User: The target is arsenate reductase, with this sequence: MENKKTIYFLCTGNSCRSQMAEAWGKQYLGDKWNVYSAGIEAHGVNPNAIKAMNEVNIDITNQTSDIIDANILNRADLVVTLCSHADAVCPSTPPHVNRVHWGFDDPAGKEWPEFQRVRDEIGERIKRFSETGE
The starting design is an 89-residue minibinder: SKMTKEERKKYIRENMDEIAEFYADENFEMLEELAKKDKKNFEKRYKRFLKISLKYEFGPYLNEEEIEELLKKVKKEVNKKGYFERLSQ
How does it sit on the target?

Expert: All structures and outcomes here are computed predictions, with no binding measurements behind them. The binder lays two helices against a target helix and its neighbouring loops. From the first, N27 hydrogen-bonds to target K51, M30 rests on target K51 and N54, and K37 reaches target N54 and N57.

From the second, R45 and R48 form salt bridges with target D59 and hydrogen-bond to target N54 and T61, respectively. F49, I52 and S53 cover the patch around target P47 and I50, while Y56 lies along the target's loop from G44 to P47.

User: With that design as the parent, what does Y to L at position 56 do?

Expert: Predicted affinity is far lower. Binder Y56 lies against target G44, V45, N46 and P47 and hydrogen-bonds to N46, whereas the variant cannot be placed reliably. Leucine probably lacks the broad, flat face needed to cover this loop.

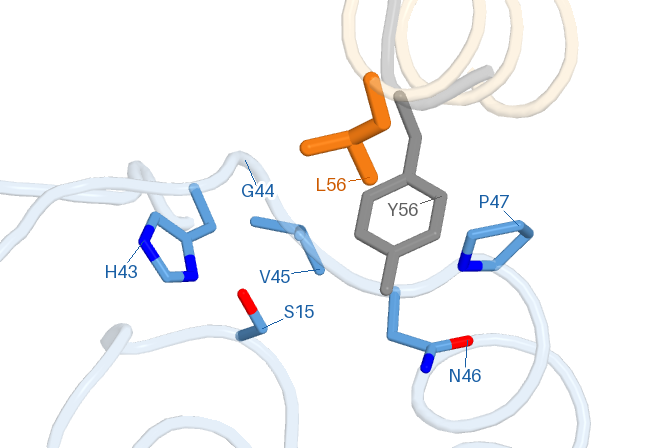
Y to L at position 56, overlaid on the parent's pose near target G44 to P47, with the old side chain gray, the new one orange and target residues blue. Here and below, any dashes link polar atoms that lie close in one sampled model; the text goes by what most predictions agree on, which may be fewer bonds.

User: What about F to Y at position 49?

Expert: This variant comes out behind in the prediction. The binder's ring still touches target P47, I50 and K51, but binder N27 loses its hydrogen bond to target K51. The added hydroxyl may be awkward in this largely nonpolar spot.

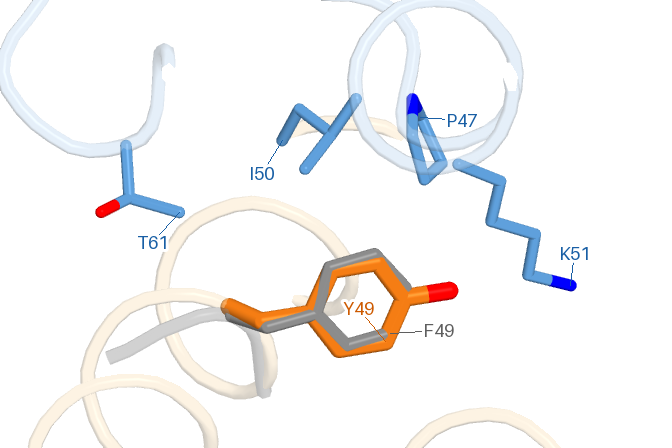
F to Y at position 49, with target P47, I50, K51 and T61.

User: And Y to W at position 56?

Expert: Predicted binding is essentially unchanged. Tryptophan covers the same target loop and reaches target S15, but the hydrogen bond to target N46 goes, as does binder R48's packing on target T61. This suggests that an aromatic face matters more than that particular bond. The parent keeps Y56.

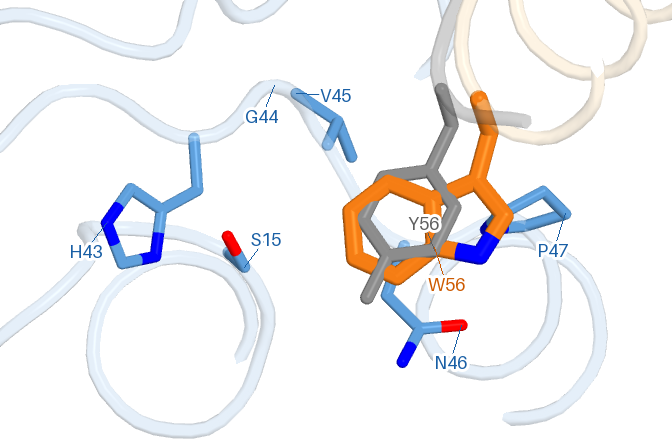
Y to W at position 56, with target S15 and H43 to P47.

User: How does L to V at position 34 fare?

Expert: It is a poorer predicted binder. Either side chain only grazes target N54. Binder R48 gains a hydrogen bond to target N62, while binder N27 loses its bond to target K51. The cause may be indirect, since valine is smaller and less suited to a helix.

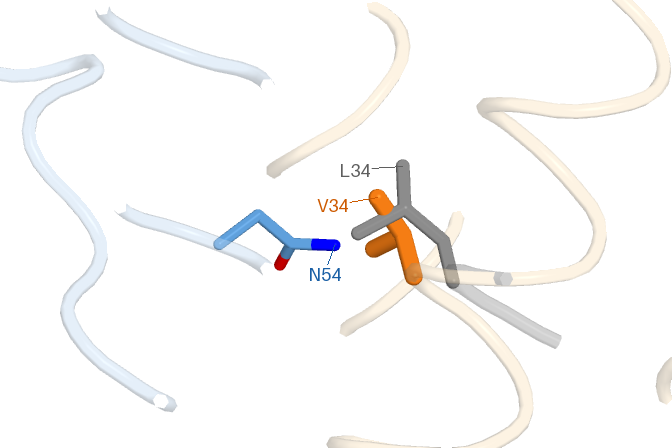
L to V at position 34, with target N54.

User: Suppose M to L at position 30 comes with E to R at position 33.

Expert: Predicted binding is reduced. Binder E33 hardly reaches target N54, whereas R33 packs and hydrogen-bonds with target N54 and E55. However, binder L30 keeps only target N54, giving up methionine's contact with K51. Binder K37 also stops packing on target N54, and binder R48 loses its salt bridge to target D59. The losses seem to outweigh the gains, though neither change can be blamed alone.

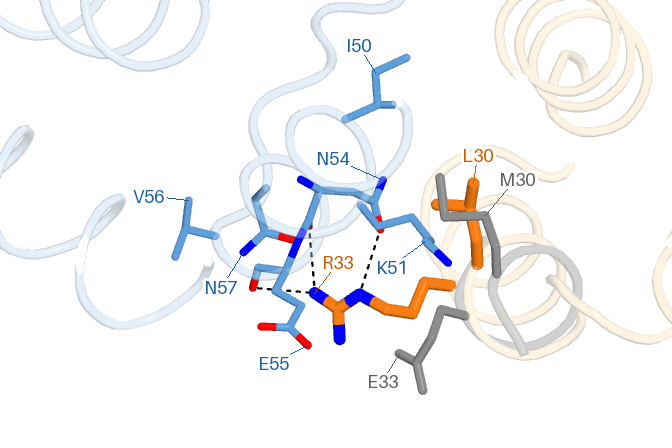
M to L at position 30 and E to R at position 33, with target K51, N54 and E55.

User: What about R to I at position 45 with Y to S at position 56?

Expert: The pair is predicted to diminish binding sharply, and no dependable bound structure emerges. Isoleucine cannot make binder R45's bonds to target N54 and D59, and serine is too small to cover the target loop as Y56 does. Either loss could contribute.

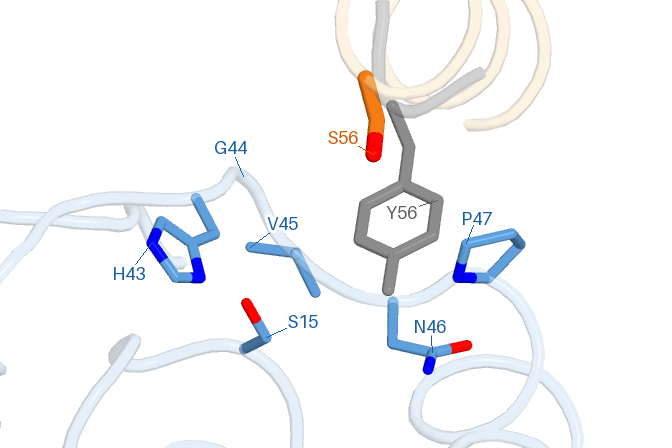
Y to S at position 56, overlaid on the parent's pose near target G44 to P47.

User: And M to F at position 30?

Expert: Predicted affinity is higher. Like methionine, binder F30 rests on target K51 and N54, and binder R48 adds a hydrogen bond to target N62. A rigid ring may fit more snugly against the carbon chain of the target's lysine. This variant becomes the parent.

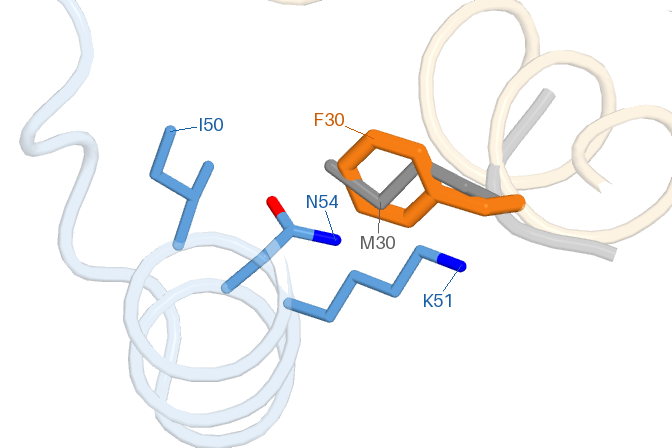
M to F at position 30, with target I50, K51 and N54.

User: What does P to K at position 60 do?

Expert: The variant is about level with the parent in the prediction. Neither residue makes lasting target contact from this binder loop. Binder R48 loses its hydrogen bond to target T61, apparently at little cost. P60 stays.

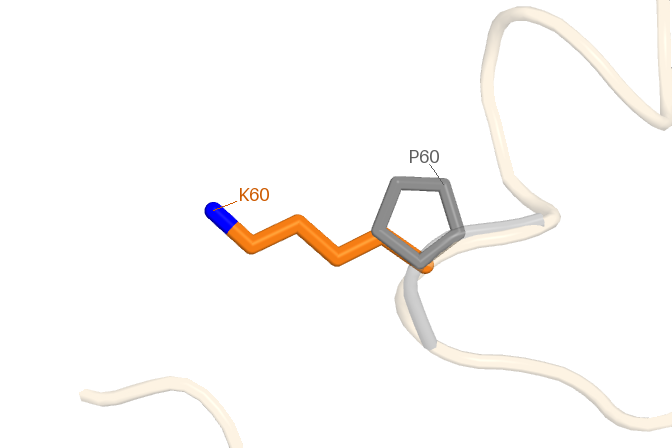
P to K at position 60, with no target residue close enough to draw.

User: How about Y to M at position 23 with I to H at position 52?

Expert: Predicted binding is improved. Binder position 23 has no stable target contact before or after. Binder H52 keeps the packing that isoleucine has in the parent, against target V45, I50 and T61, and adds a hydrogen bond to the T61 backbone. Histidine plausibly suits a spot where nonpolar surface meets exposed backbone, but the two changes' effects cannot be separated. Both enter the parent.

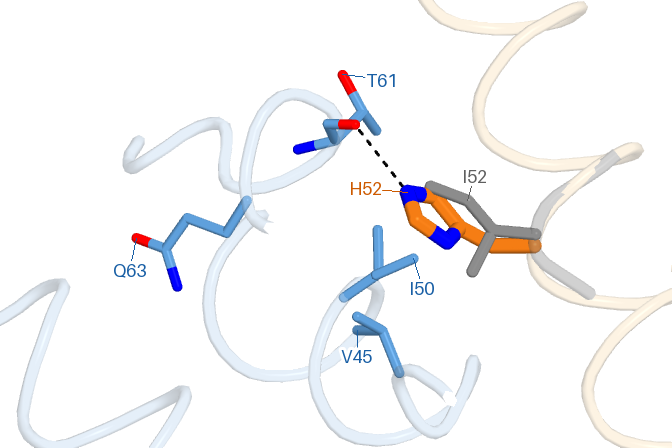
I to H at position 52, with target V45, I50, T61 and Q63.

User: What about F to H at position 30 with R to N at position 45?

Expert: This variant comes out far behind in the prediction. Binder H30 still touches target K51 and N54, but N45 falls out of contact, giving up arginine's hydrogen bond to target N54 and salt bridge to D59. Asparagine is short and uncharged, which likely matters, although the more polar ring at position 30 may also cost something.

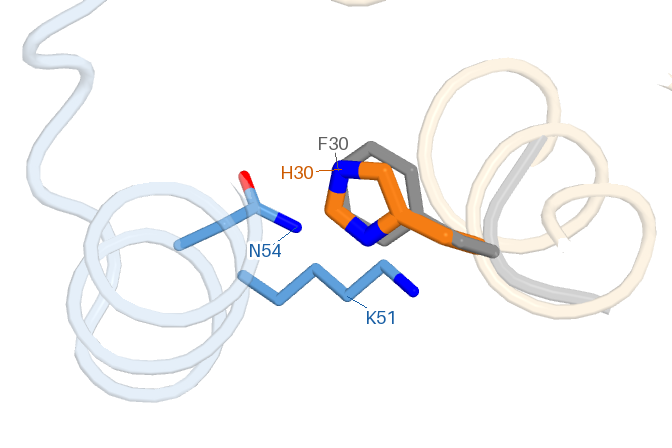
F to H at position 30, with target K51 and N54.

User: And F to Y at position 30?

Expert: Predicted affinity is about the same. The binder's ring still lies on target K51 and N54, so there seems to be room for a hydroxyl but no benefit from it. The parent retains F30.

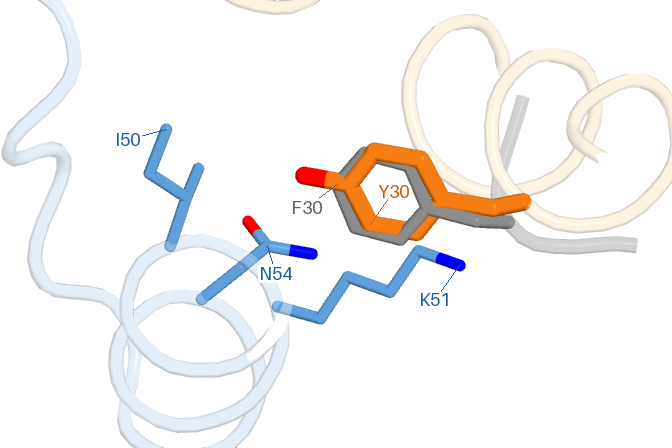
F to Y at position 30, with target I50, K51 and N54.

User: What happens with F to S at that position?

Expert: It is a much poorer predicted binder. Serine touches target K51 but no longer N54. Binder E33 picks up a backbone hydrogen bond with target N54, and binder K37 moves its hydrogen bond from the backbone of target N54 to that of E55, where it also packs. These adjustments apparently cannot replace the ring's surface.

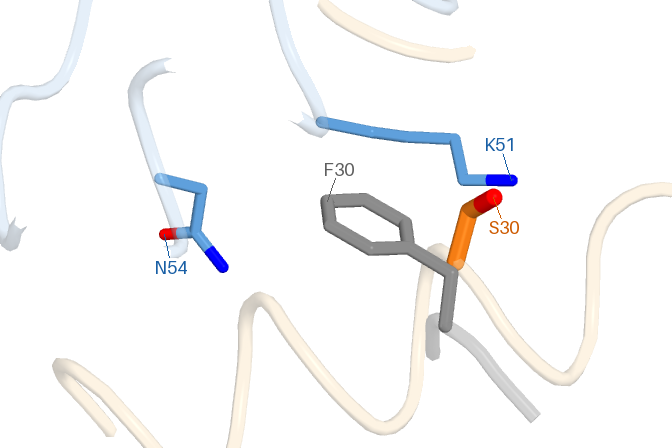
F to S at position 30, with target K51 and N54.

User: And F to R at position 30?

Expert: Predicted binding is greatly reduced. The parent's ring sits on target K51 and N54, but with arginine the placement of the binder is uncertain. A positive charge beside the target's lysine is probably unfavorable, so size alone does not seem enough.

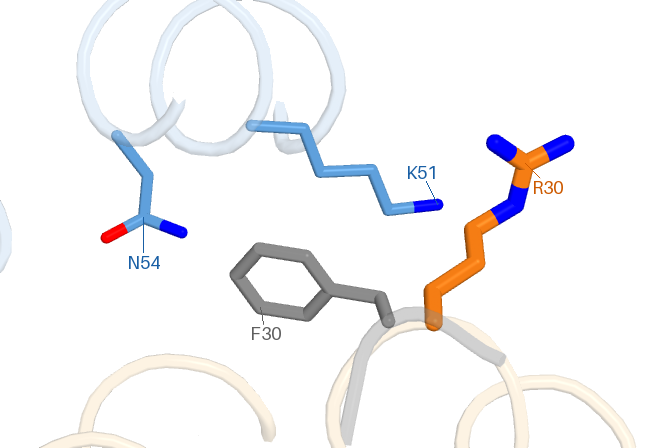
F to R at position 30, with target K51 and N54.

User: How does R to F at position 48 fare with F to A at position 49?

Expert: Predicted affinity is much lower, and the model finds no convincing arrangement. In the parent, binder R48 rests on target T61 and hydrogen-bonds to N62, while F49 covers target P47, I50 and K51. Phenylalanine cannot make that bond and alanine probably leaves a gap, but their shares of the loss are unknown.

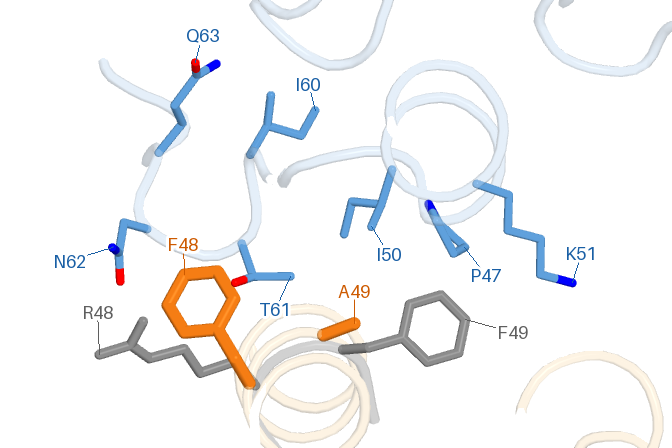
R to F at position 48 and F to A at position 49, overlaid on the parent's pose near target P47, I50, K51, T61 and N62.

User: What about R to L at position 45 with F to M at position 49?

Expert: Together they are predicted to diminish binding greatly, leaving no trustworthy complex. Leucine cannot supply binder R45's bonds to target N54 and D59. Methionine is nonpolar but may cover target P47 and I50 less well than a ring, though this pair cannot establish that.

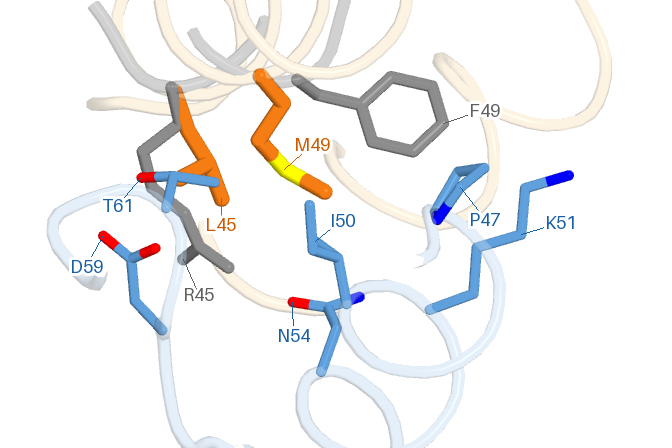
R to L at position 45 and F to M at position 49, overlaid on the parent's pose near target P47, I50, K51, N54 and D59.

User: And F to E at position 49?

Expert: The variant falls far behind in the prediction. Where binder F49 sits on target P47, I50 and K51, glutamate yields no reliable fit. Although it could in principle pair with the lysine, burying a charge against proline and isoleucine is likely too costly.

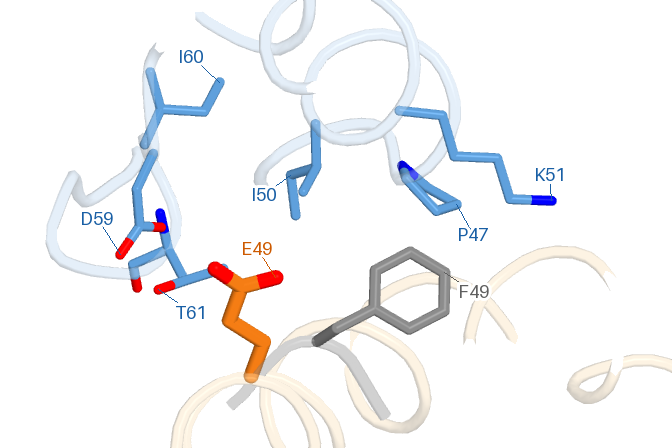
F to E at position 49, overlaid on the parent's pose near target P47, I50 and K51.

User: What does R to Y at position 45 do?

Expert: Predicted affinity is lower. Binder Y45 still leans on target D59, but arginine's salt bridge there and its hydrogen bond to target N54 are gone. Since this change comes alone, it is clearer evidence that those polar links help.

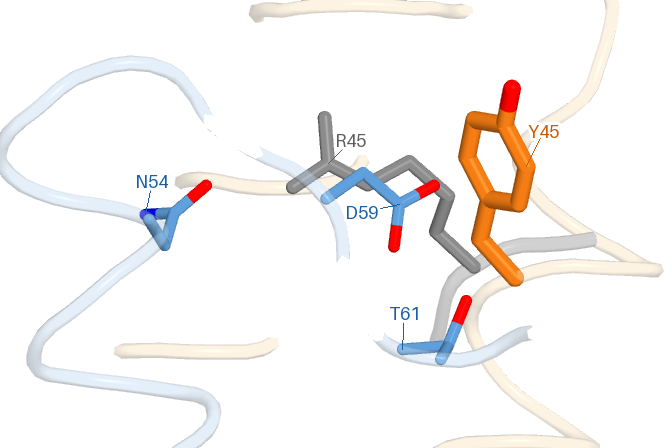
R to Y at position 45, with target N54, D59 and T61.

User: How about F to D at position 49?

Expert: This is a far poorer predicted binder, with no well-defined placement. Aspartate brings glutamate's charge on a shorter side chain, and presumably cannot replace the ring against target P47, I50 and K51.

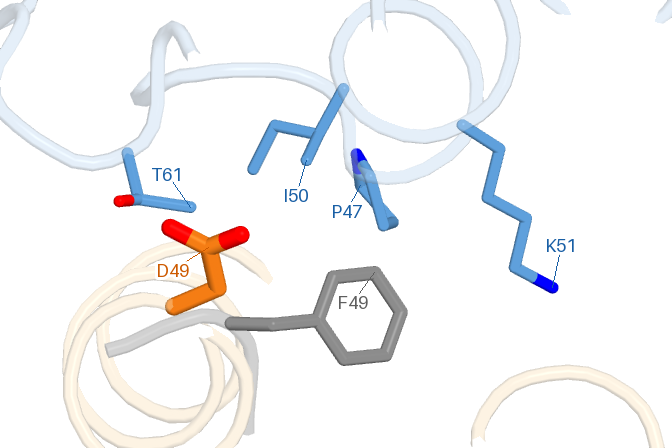
F to D at position 49, overlaid on the parent's pose near target P47, I50 and K51.

User: And K to E at position 44?

Expert: The change is predicted to boost binding. Neither residue at this position in the binder's second helix stays in touch with the target, so the contacts do not explain the gain. An effect on the binder's charge balance is possible. E44 is carried forward.

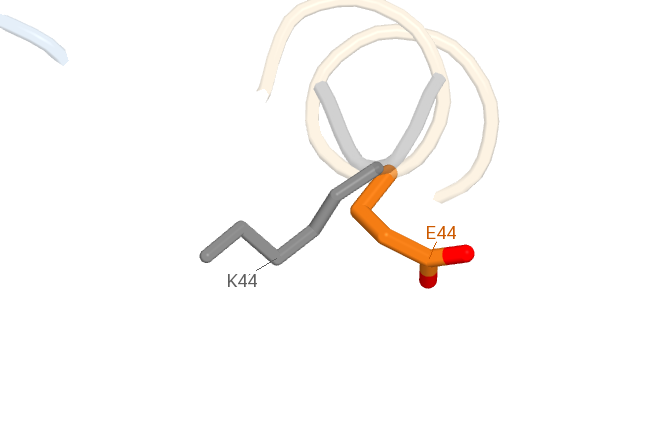
K to E at position 44, with no target residue close enough to draw.

User: Which design is best overall?

Expert: The best predicted binder combines Y to M at position 23, M to F at position 30, K to E at position 44 and I to H at position 52. Its predicted affinity is far higher than the starting design's, and its interface is modelled with confidence.

Its sequence is: SKMTKEERKKYIRENMDEIAEFMADENFEFLEELAKKDKKNFEERYKRFLKHSLKYEFGPYLNEEEIEELLKKVKKEVNKKGYFERLSQ

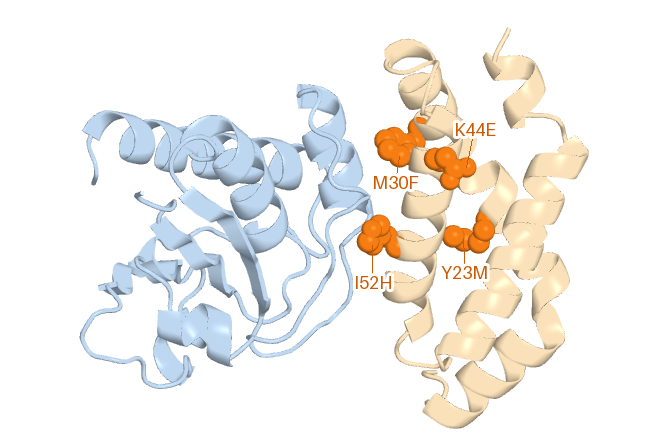
The whole final complex, with the target pale blue, the binder pale orange and side chains that differ from the start as orange spheres.

User: So what does this target want from a binder?

Expert: The predictions favor aromatic packing flanked by long, positively charged side chains. Binder position 49 does best with phenylalanine against target P47, I50 and K51. Position 30 suits phenylalanine or tyrosine over target K51 and N54, and position 56 suits tyrosine or tryptophan along target G44 to P47.

Arginine is favored at binder position 45, linking target N54 and D59. In the final model, binder R48 also pairs with target D59 and bonds to T61 and N62, while binder H52 joins nonpolar packing with hydrogen bonds to the backbone of target T61 and Q63. Neither of those two positions is varied alone, so their case is less certain. Binder N27, K37 and S53 complete the interface, and away from it the predictions favor glutamate at 44 and leucine over valine at 34.

The things to avoid are an acid or an added hydroxyl at binder position 49, serine or arginine at 30, and loss of the ring at 56 or the arginine at 45.